Our starting design was a nanobody of 124 residues, set against a DUF6970 domain-containing protein from Bacteroidota. It sat with CDR2 across a helix and neighbouring strands of the target, while CDR1, CDR3 and part of the framework met the surrounding loops. All the structures were computer models, and every effect on binding was predicted from them rather than measured.

The target sequence: MKKVIVLIIFYTLLFSGCEKNNYDAPGCIKDKIREFTKTVICDSGASVSLYILNGKNVYVFSDGSCGADLGAAVYSEDCYSLGFLGGITGNTIIQGVKFYDKADFVKRIWKN

The starting nanobody: QVQLVESGGGLVQAGGSLRLSCAASGRTPKIYTMGWFRQAPGKEREFVAAIISIFNFEYYADSVKGRFTISRDNAKNTVYLQMNSLKPEDTAVYYCAAAFKRKKNKAKYAELYWGQGTQVTVSS

Predicted complex (target, then binder):
């Protein structure tokens, strides 16, 4: 038990030195996250998440749920727009498939 | 309290162009999305185009892609729809719509406001 506690503390200390704006994402996606976090509409519930769709990483920028007709922008790891989901558009399709039915959630990169 | 005023509708020949404008006035809430819908006689109101607060993302219905361009002047709270290569099928009343963030009771409905509409008629 003591060795496990020491390892946990050591892990925590290793992560404390990371830049809070240094996201686990490709460089161009990092730039988009920095822009997004300065312009989010909702005070909480907004997020940037990594999904896999058709074997490829895609990044979902969601405004959260503080209003109607909020949705999510979807980008490839190369920062090409793949489309927009929900909100005023009502769209559910990215690259020919229902996104939330076919894409696999991997992790949340940022949230407020 | 927020008022949306459309302008720029009218009669135009097929292949022609029109530019619609929609200005938001009244209290100046945080407007995070503005867009256009249209309704032809006997049909449901349908989405046309929007410019969305996330990266100022422009989204178009498939039926208008490549022909219509949406743009926004944030200083004026005004959205524009440039309609090129117009077809008789584009004949409709065009409605401006805007979405605003609620400040209190955010579990309640967010408000989507509508203009009165402007007629666009495309003759063959």
């Amino acid at each position: 038990m003591k060795k496990v506690i020491v390892l946990i503390i050591f892990y925590t200390l290793l992560f404390s030195g990371c830049e809070k704006n240094n996201y686990d994402a490709p460089g161009c996606i990092k730039d988009k996250i920095r822009e997004f976090t300065k312009t989010v509409i909702c005070d909480s519930g907004a997020s940037v998440s990594l999904y896999i769709l058709n074997g490829k990483n895609v990044y979902v920028f969601s405004d959260g749920s503080c209003g109607a007709d909020l949705g999510a922008a979807v980008y490839s790891e190369d920062c090409y727009s793949l489309g927009f989901l929900g909100g005023i558009t009502g769209n559910t399709i990215i690259q020919g498939v229902k996104f939330y039915d076919k894409a696999d959630f991997v992790k949340r990169i940022w949230k407020n | 309290q927020v008022q949306l005023v459309e302008s720029g509708g009218g009669l135009v020949q097929a292949g022609g162009s029109l530019r619609l404008s929609c200005a938001a006035s009244g209290r100046t809430p945080k407007i995070y999305t503005m867009g256009w819908f249209r309704q032809a006689p006997g049909k449901e109101r349908e989405f046309v185009a929007a410019i969305i607060s996330i990266f100022n993302f422009e989204y178009y219905a498939d039926s208008v892609k490549g022909r219509f361009t949406i743009s926004r002047d944030n200083a004026k709270n005004t959205v524009y729809l440039q309609m090129n290569s117009l077809k008789p099928e584009d004949t409709a009343v065009y409605y401006c719509a805007a979405a605003f963030k609620r400040k209190k009771n955010k579990a309640k409905y967010a408000e989507l406001y509508w203009g009165q509409g402007t007629q666009v008629t495309v003759s063959s």

Numbering runs sequentially along each chain, without an antibody scheme. In CDR2, the binder's F55 lay against target K32, E35, F36, F61 and Y75, with I54 and F57 covering nearby surface. Binder Y32 and K101 both rested on target I41, and K101 formed a salt bridge with target D43. Several binder side chains gathered around target I88. This was our initial working design, and every mutation I name is in the binder.

We began with I54T, F57D and K108N, and the model suggested higher affinity. In CDR2, T54 kept only target F36 from the isoleucine's broader contacts, and D57 traded hydrophobic packing for a hydrogen bond to target Y75. In CDR3, where lysine had made no steady contact, N108 hydrogen-bonded to target D43 and the backbone of I41. The pose shifted, and binder A110 gained a backbone bond to target C66. The new polar bonds may have outweighed the lost packing, though no single mutation could be credited. This became the working design.

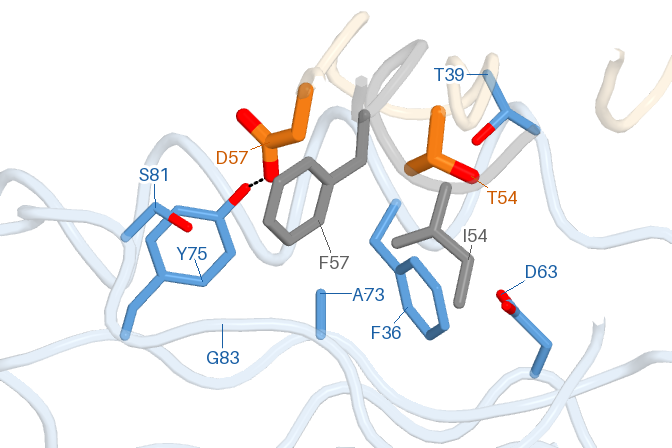
I54T and F57D near target F36, D63 and Y75, with old side chains gray, new ones orange and target residues blue. Throughout, dashed lines are the polar contacts of just the one model drawn; the discussion ignores those that don't recur across predictions.

For Y32L, Y59R and A107V, the computed call was that binding went down. Leucine in CDR1 kept target I41 but lost L70 and the tyrosine's hydrogen bond to D63. R59 in CDR2 added a bond to target S81, and position 107 in CDR3 still only grazed target D43. The new bond evidently did not make up for the other changes.

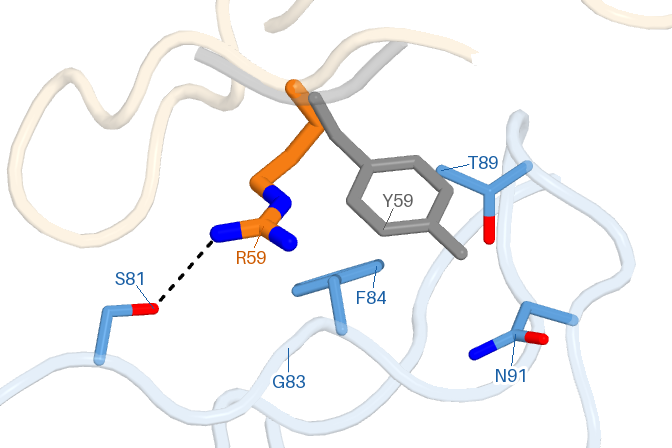
Y59R beside target S81, G83 and F84.

Judged against the working design, A99I had a firmer predicted hold. The CDR3 alanine had no lasting contact, whereas isoleucine reached target L70, probably filling spare room beside that hydrophobic side chain. Binder L112 lost its contact with target D69, but the mutation came alone, so the net gain was its own. We carried it forward.

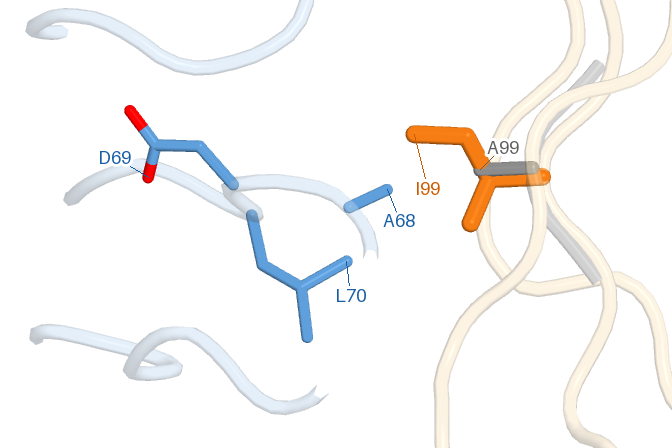
A99I with target A68, D69 and L70.

The predicted effect of Y32H, I52L, F55L and Y59W was strongly unfavorable. H32 preserved the bond to target D63, L52 stayed on F84, and W59 moved off F84 toward T89 and N91. The most conspicuous loss was at 55, where leucine held on to target Y75 but gave up the helix and F61.

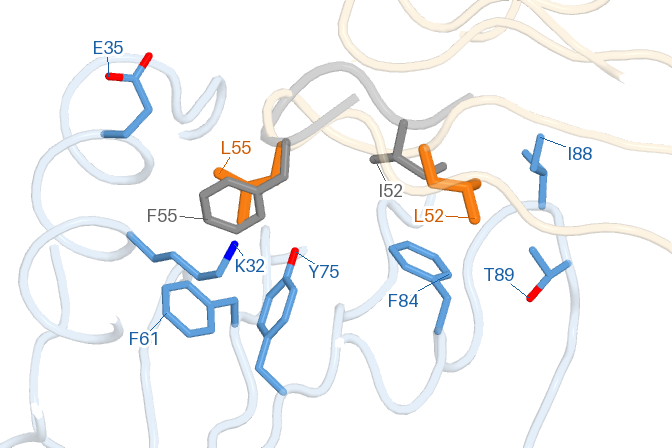
F55L and I52L among target K32, E35, F61, Y75 and F84.

Next we looked at D57Y, A107P and Y109F, which were predicted to reduce binding. Y57 exchanged the bond to target Y75 for packing on G83 and F84, where binder Y59 lost its place, so the two rings may have competed. In CDR3, P107 made no steady contact, F109 scarcely reached target C66, and N108 lost its bond to the target I41 backbone.

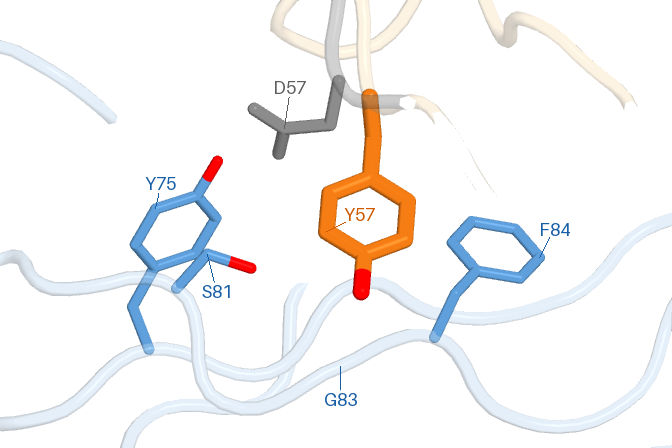
D57Y near target Y75, G83 and F84.

The model suggested that F55Q left affinity lower than before. Glutamine hydrogen-bonded to target Y75 but abandoned K32, E35, F36 and F61. With only one mutation, the inference was more direct: a polar bond could not replace a flat hydrophobic ring lying between helix and strands.

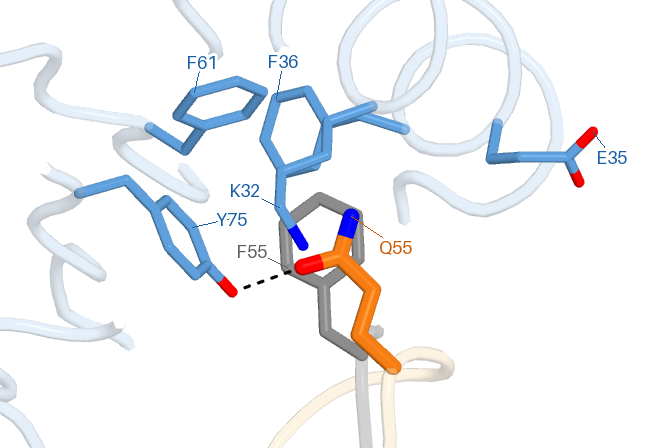
F55Q with target K32, E35, F36, F61 and Y75.

The call for I52V was that predicted binding stayed flat. Valine in this CDR2 position packed on target F84 just as isoleucine had, so the extra carbon seemed dispensable.

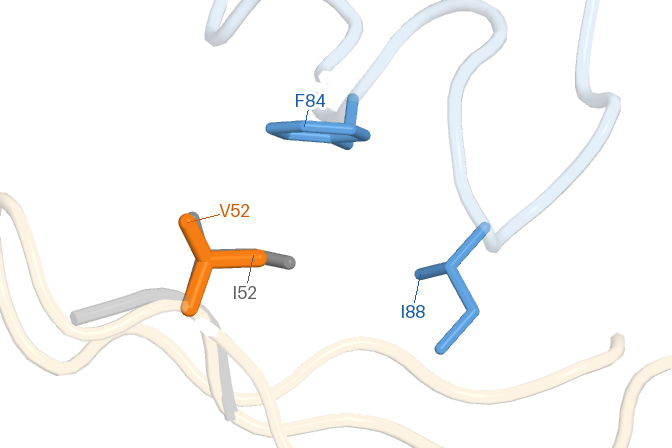
I52V beside target F84 and I88.

With Y32L, K101Y, Y109W and A110G, the modelled hold was neither firmer nor looser. L32 lost target D63, but binder T54 picked up a hydrogen bond to it. Y101 stayed on target I41, and W109 spread over C66 and G67. G110 lost target L70 yet kept the bonds to C66 and A68, which use the main chain and need no side chain. We kept the existing working design.

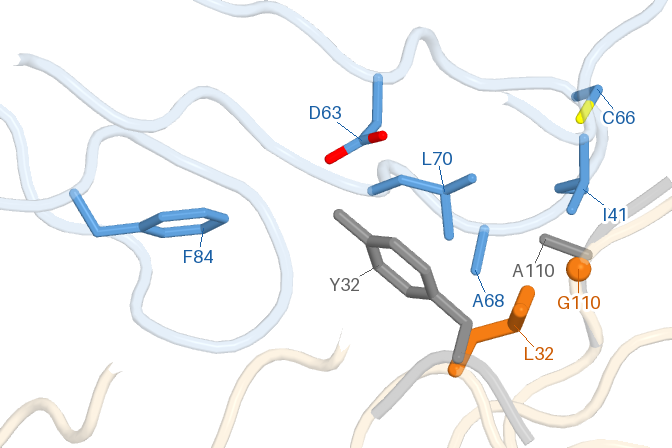
A110G and Y32L around target I41, D63, C66, A68 and L70.

The predicted effect of A107K was essentially nil. A lysine near target D43 might promise a salt bridge, but it only brushed that residue, as alanine had. Opposite charges gain little unless the geometry brings them together.

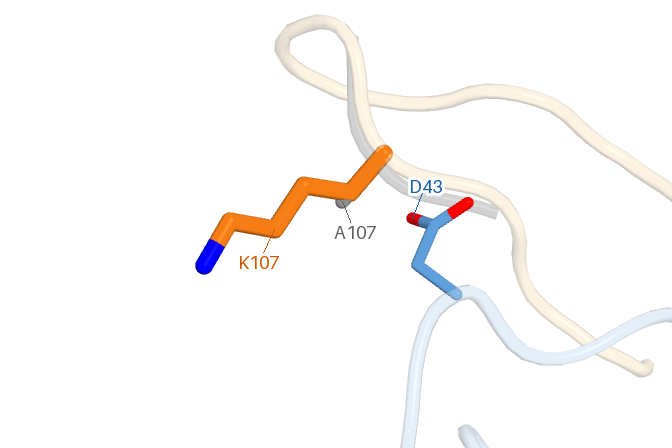
A107K and target D43.

We then looked at Y32Q, F55I and Y59L, and the prediction was sharply reduced binding. Q32 kept only target I41, and L59 only F84. I55 still met target F36, F61 and Y75 but missed K32 and E35 on the helix. Hydrophobicity alone may not have been enough at 55, although all three aromatic rings were removed together.

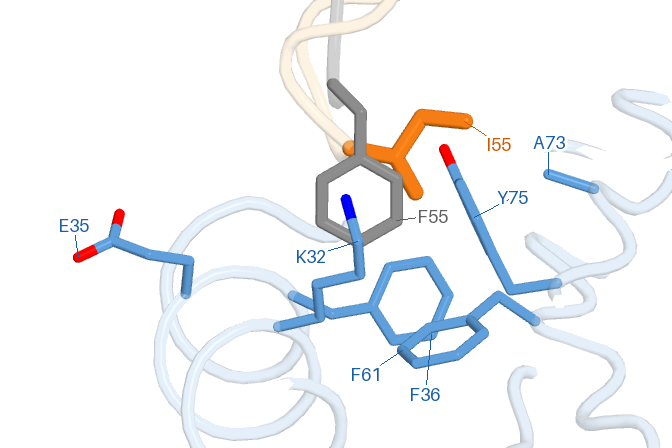
F55I facing target K32, E35, F36, F61 and Y75.

The model suggested that T54V, Y59W, Y109F and A110K left affinity far lower. V54 stayed on target F36, F109 moved from C66 to G67, and W59 again left F84. K110 lost target L70 but added packing on I41 and C42 and bonds to the backbone of G64 and A68. The contacts did not readily explain so large a drop; a fuller interface need not be a better one.

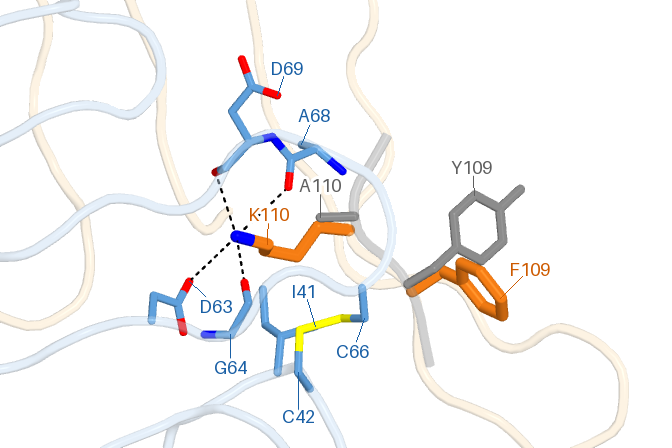
A110K and Y109F near target I41, C42, G64, C66 and A68.

For T33W, I52M, D57F and K101Y, the computed call was binding well down. W33 in CDR1, M52 and Y101 kept their respective target partners, I88, F84 and I41. F57 packed on target S81 and F84 at the cost of the bond to Y75. That loss, or the tryptophan's bulk, could have been responsible.

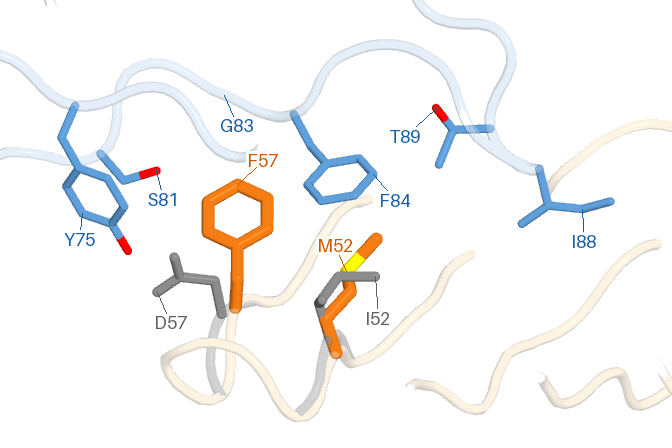
D57F and I52M around target Y75, S81, F84 and I88.

Against the working design, Y109I was expected to hold about equally well. Tyrosine had packed on target C66, while isoleucine only skimmed C66 and I41, so the ring apparently contributed little.

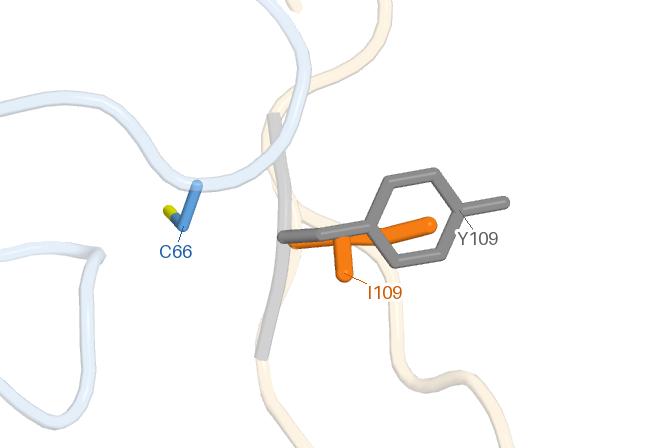
Y109I next to target C66.

Y32H, A50S and D57E together had no clear effect on predicted binding. Histidine reproduced the tyrosine's contacts, including the bond to target D63, and S50 in CDR2 settled against target I88. E57 preserved the bond to target Y75. The chemistry was largely conserved, and the working design stayed as it was.

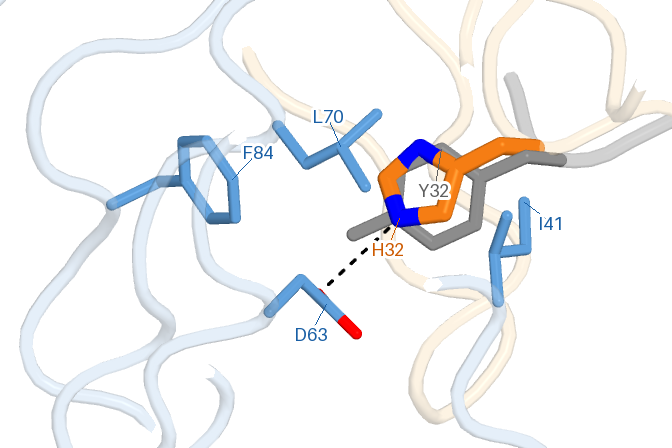
Y32H with target I41, D63 and L70.

Then came D57E, Y59W and L112V, predicted to reduce binding. E57 again bonded to target Y75, W59 kept G83 and F84, and position 112 in CDR3 remained at the fringe of target A68. The contacts offered no explanation. Since D57E had just appeared in a neutral design, suspicion fell on the other two mutations.

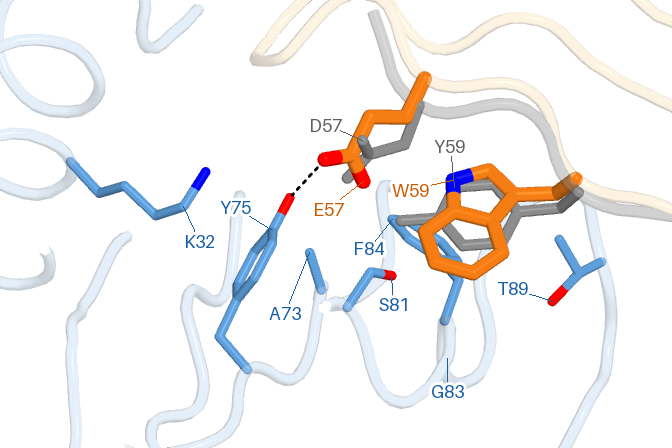
Y59W and D57E near target Y75, G83 and F84.

The model suggested that Y32L, T33A, K101H and A107E raised affinity. L32 packed on target I41 and L70 and gave up D63, which binder T54 bonded instead. A33 kept target I88, H101 kept I41, and E107 hardly touched D43. Elsewhere, binder F55 added target A73 and I99 added A68, perhaps reflecting a closer fit. Y32L had also appeared in weaker and unchanged designs, so the credit belonged to the set. All four went into the working design.

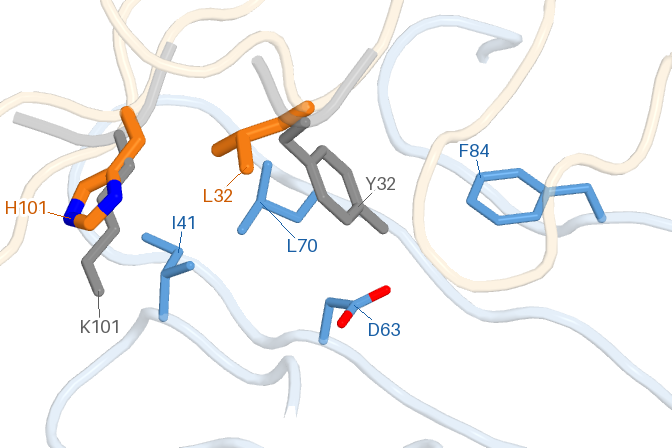
Y32L and K101H around target I41, D63 and L70.

For I52A, F55Y and Y59W, the prediction was a steep fall in binding. Neither A52 nor Y55 held any steady contact, binder T54 lost target F36 and D63, and W59 shifted toward target T89. Much of CDR2 had let go. The added hydroxyl at 55 may have fitted poorly, or alanine may have been too short to reach target F84.

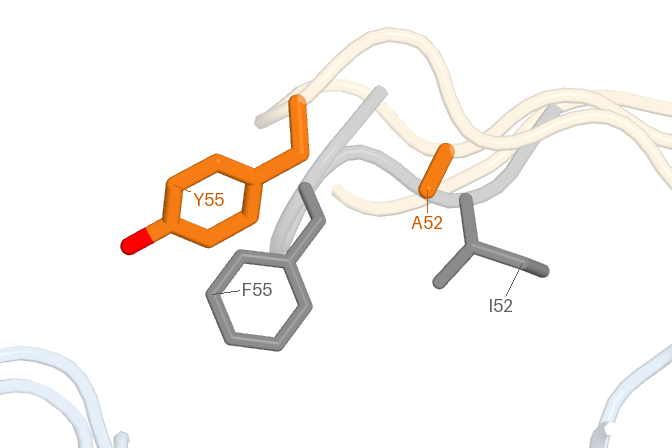
F55Y and I52A, with the old binder laid onto the new pose and no target residue close enough to draw.

Judged against the working design, P29F, I99T, H101V and Y109V gave a looser modelled hold. Position 29 in CDR1 made no steady contact either way, V101 stayed on target I41, and V109 only grazed C66 and G67. The smaller, polar T99 nearly lost target A68 and L70, consistent with a need for hydrophobic filling there. Binder N108 also lost a bond to target D43, while E107 came close to that like charge.

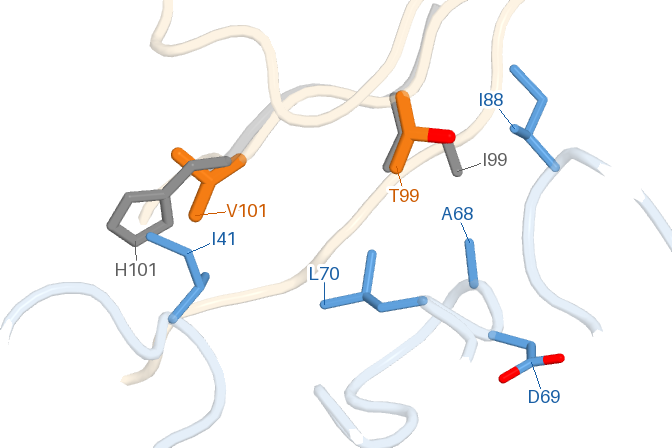
I99T and H101V near target I41, A68 and L70.

The computed effect of I99Y, N108F, A110Y and L112A was heavily unfavorable. Y99 left target A68 and L70 for I88, and A112 lost its faint contact. F108 and Y110 both packed on target I41, but the hydrogen bonds from these positions to I41, D43, C66 and A68 vanished. The bulky rings probably kept CDR3 from lying close against the target's loops.

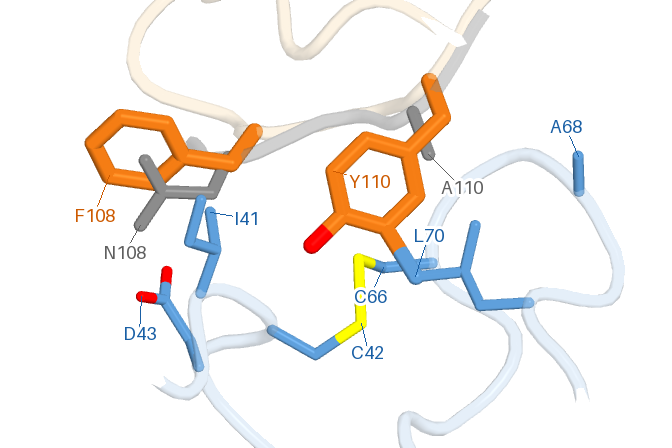
A110Y and N108F among target I41, D43, C66 and A68.

The best design overall therefore carried Y32L, T33A, I54T, F57D, A99I, K101H, A107E and K108N. It was predicted to bind far better than the start, and the model was confident in its interface.

Its sequence: QVQLVESGGGLVQAGGSLRLSCAASGRTPKILAMGWFRQAPGKEREFVAAIISTFNDEYYADSVKGRFTISRDNAKNTVYLQMNSLKPEDTAVYYCAAIFHRKKNKENYAELYWGQGTQVTVSS

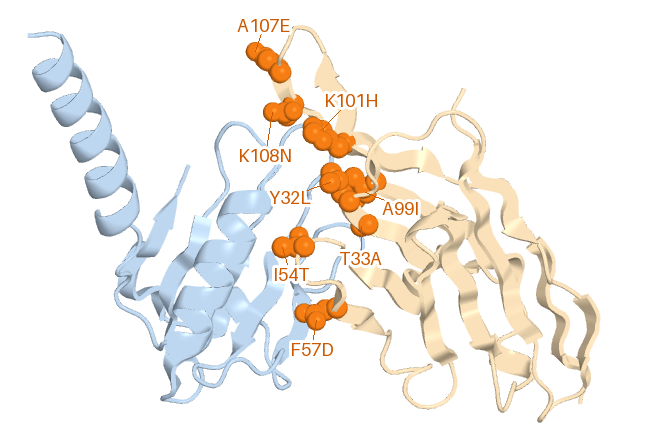
The whole final complex, target pale blue and binder pale orange, with side chains that differ from the start as orange spheres.

So what did this target want? The predictions favored phenylalanine at binder position 55, between the target's helix and F61 and Y75, and an isoleucine at 99 reaching target L70. Single mutations supported both. Grouped mutations pointed to small polar groups around them: threonine at 54 by target D63, an acidic side chain at 57 for Y75, and asparagine at 108 for I41 and D43. They also favored a small residue at 110, its backbone paired with target C66 and A68, and tyrosine at 59 over G83 and F84. Isoleucine or valine served at 52, leucine, tyrosine or histidine could cover target I41 from 32, and 107 and 109 tolerated the single changes tried.

The predictions argued against replacing F55 or Y59, returning a ring to 57, or putting bulky side chains at 108 and 110, though most of those warnings came from combined mutations. They favored hydrophobic side chains sized to their sites, with room left for the hydrogen bonds alongside.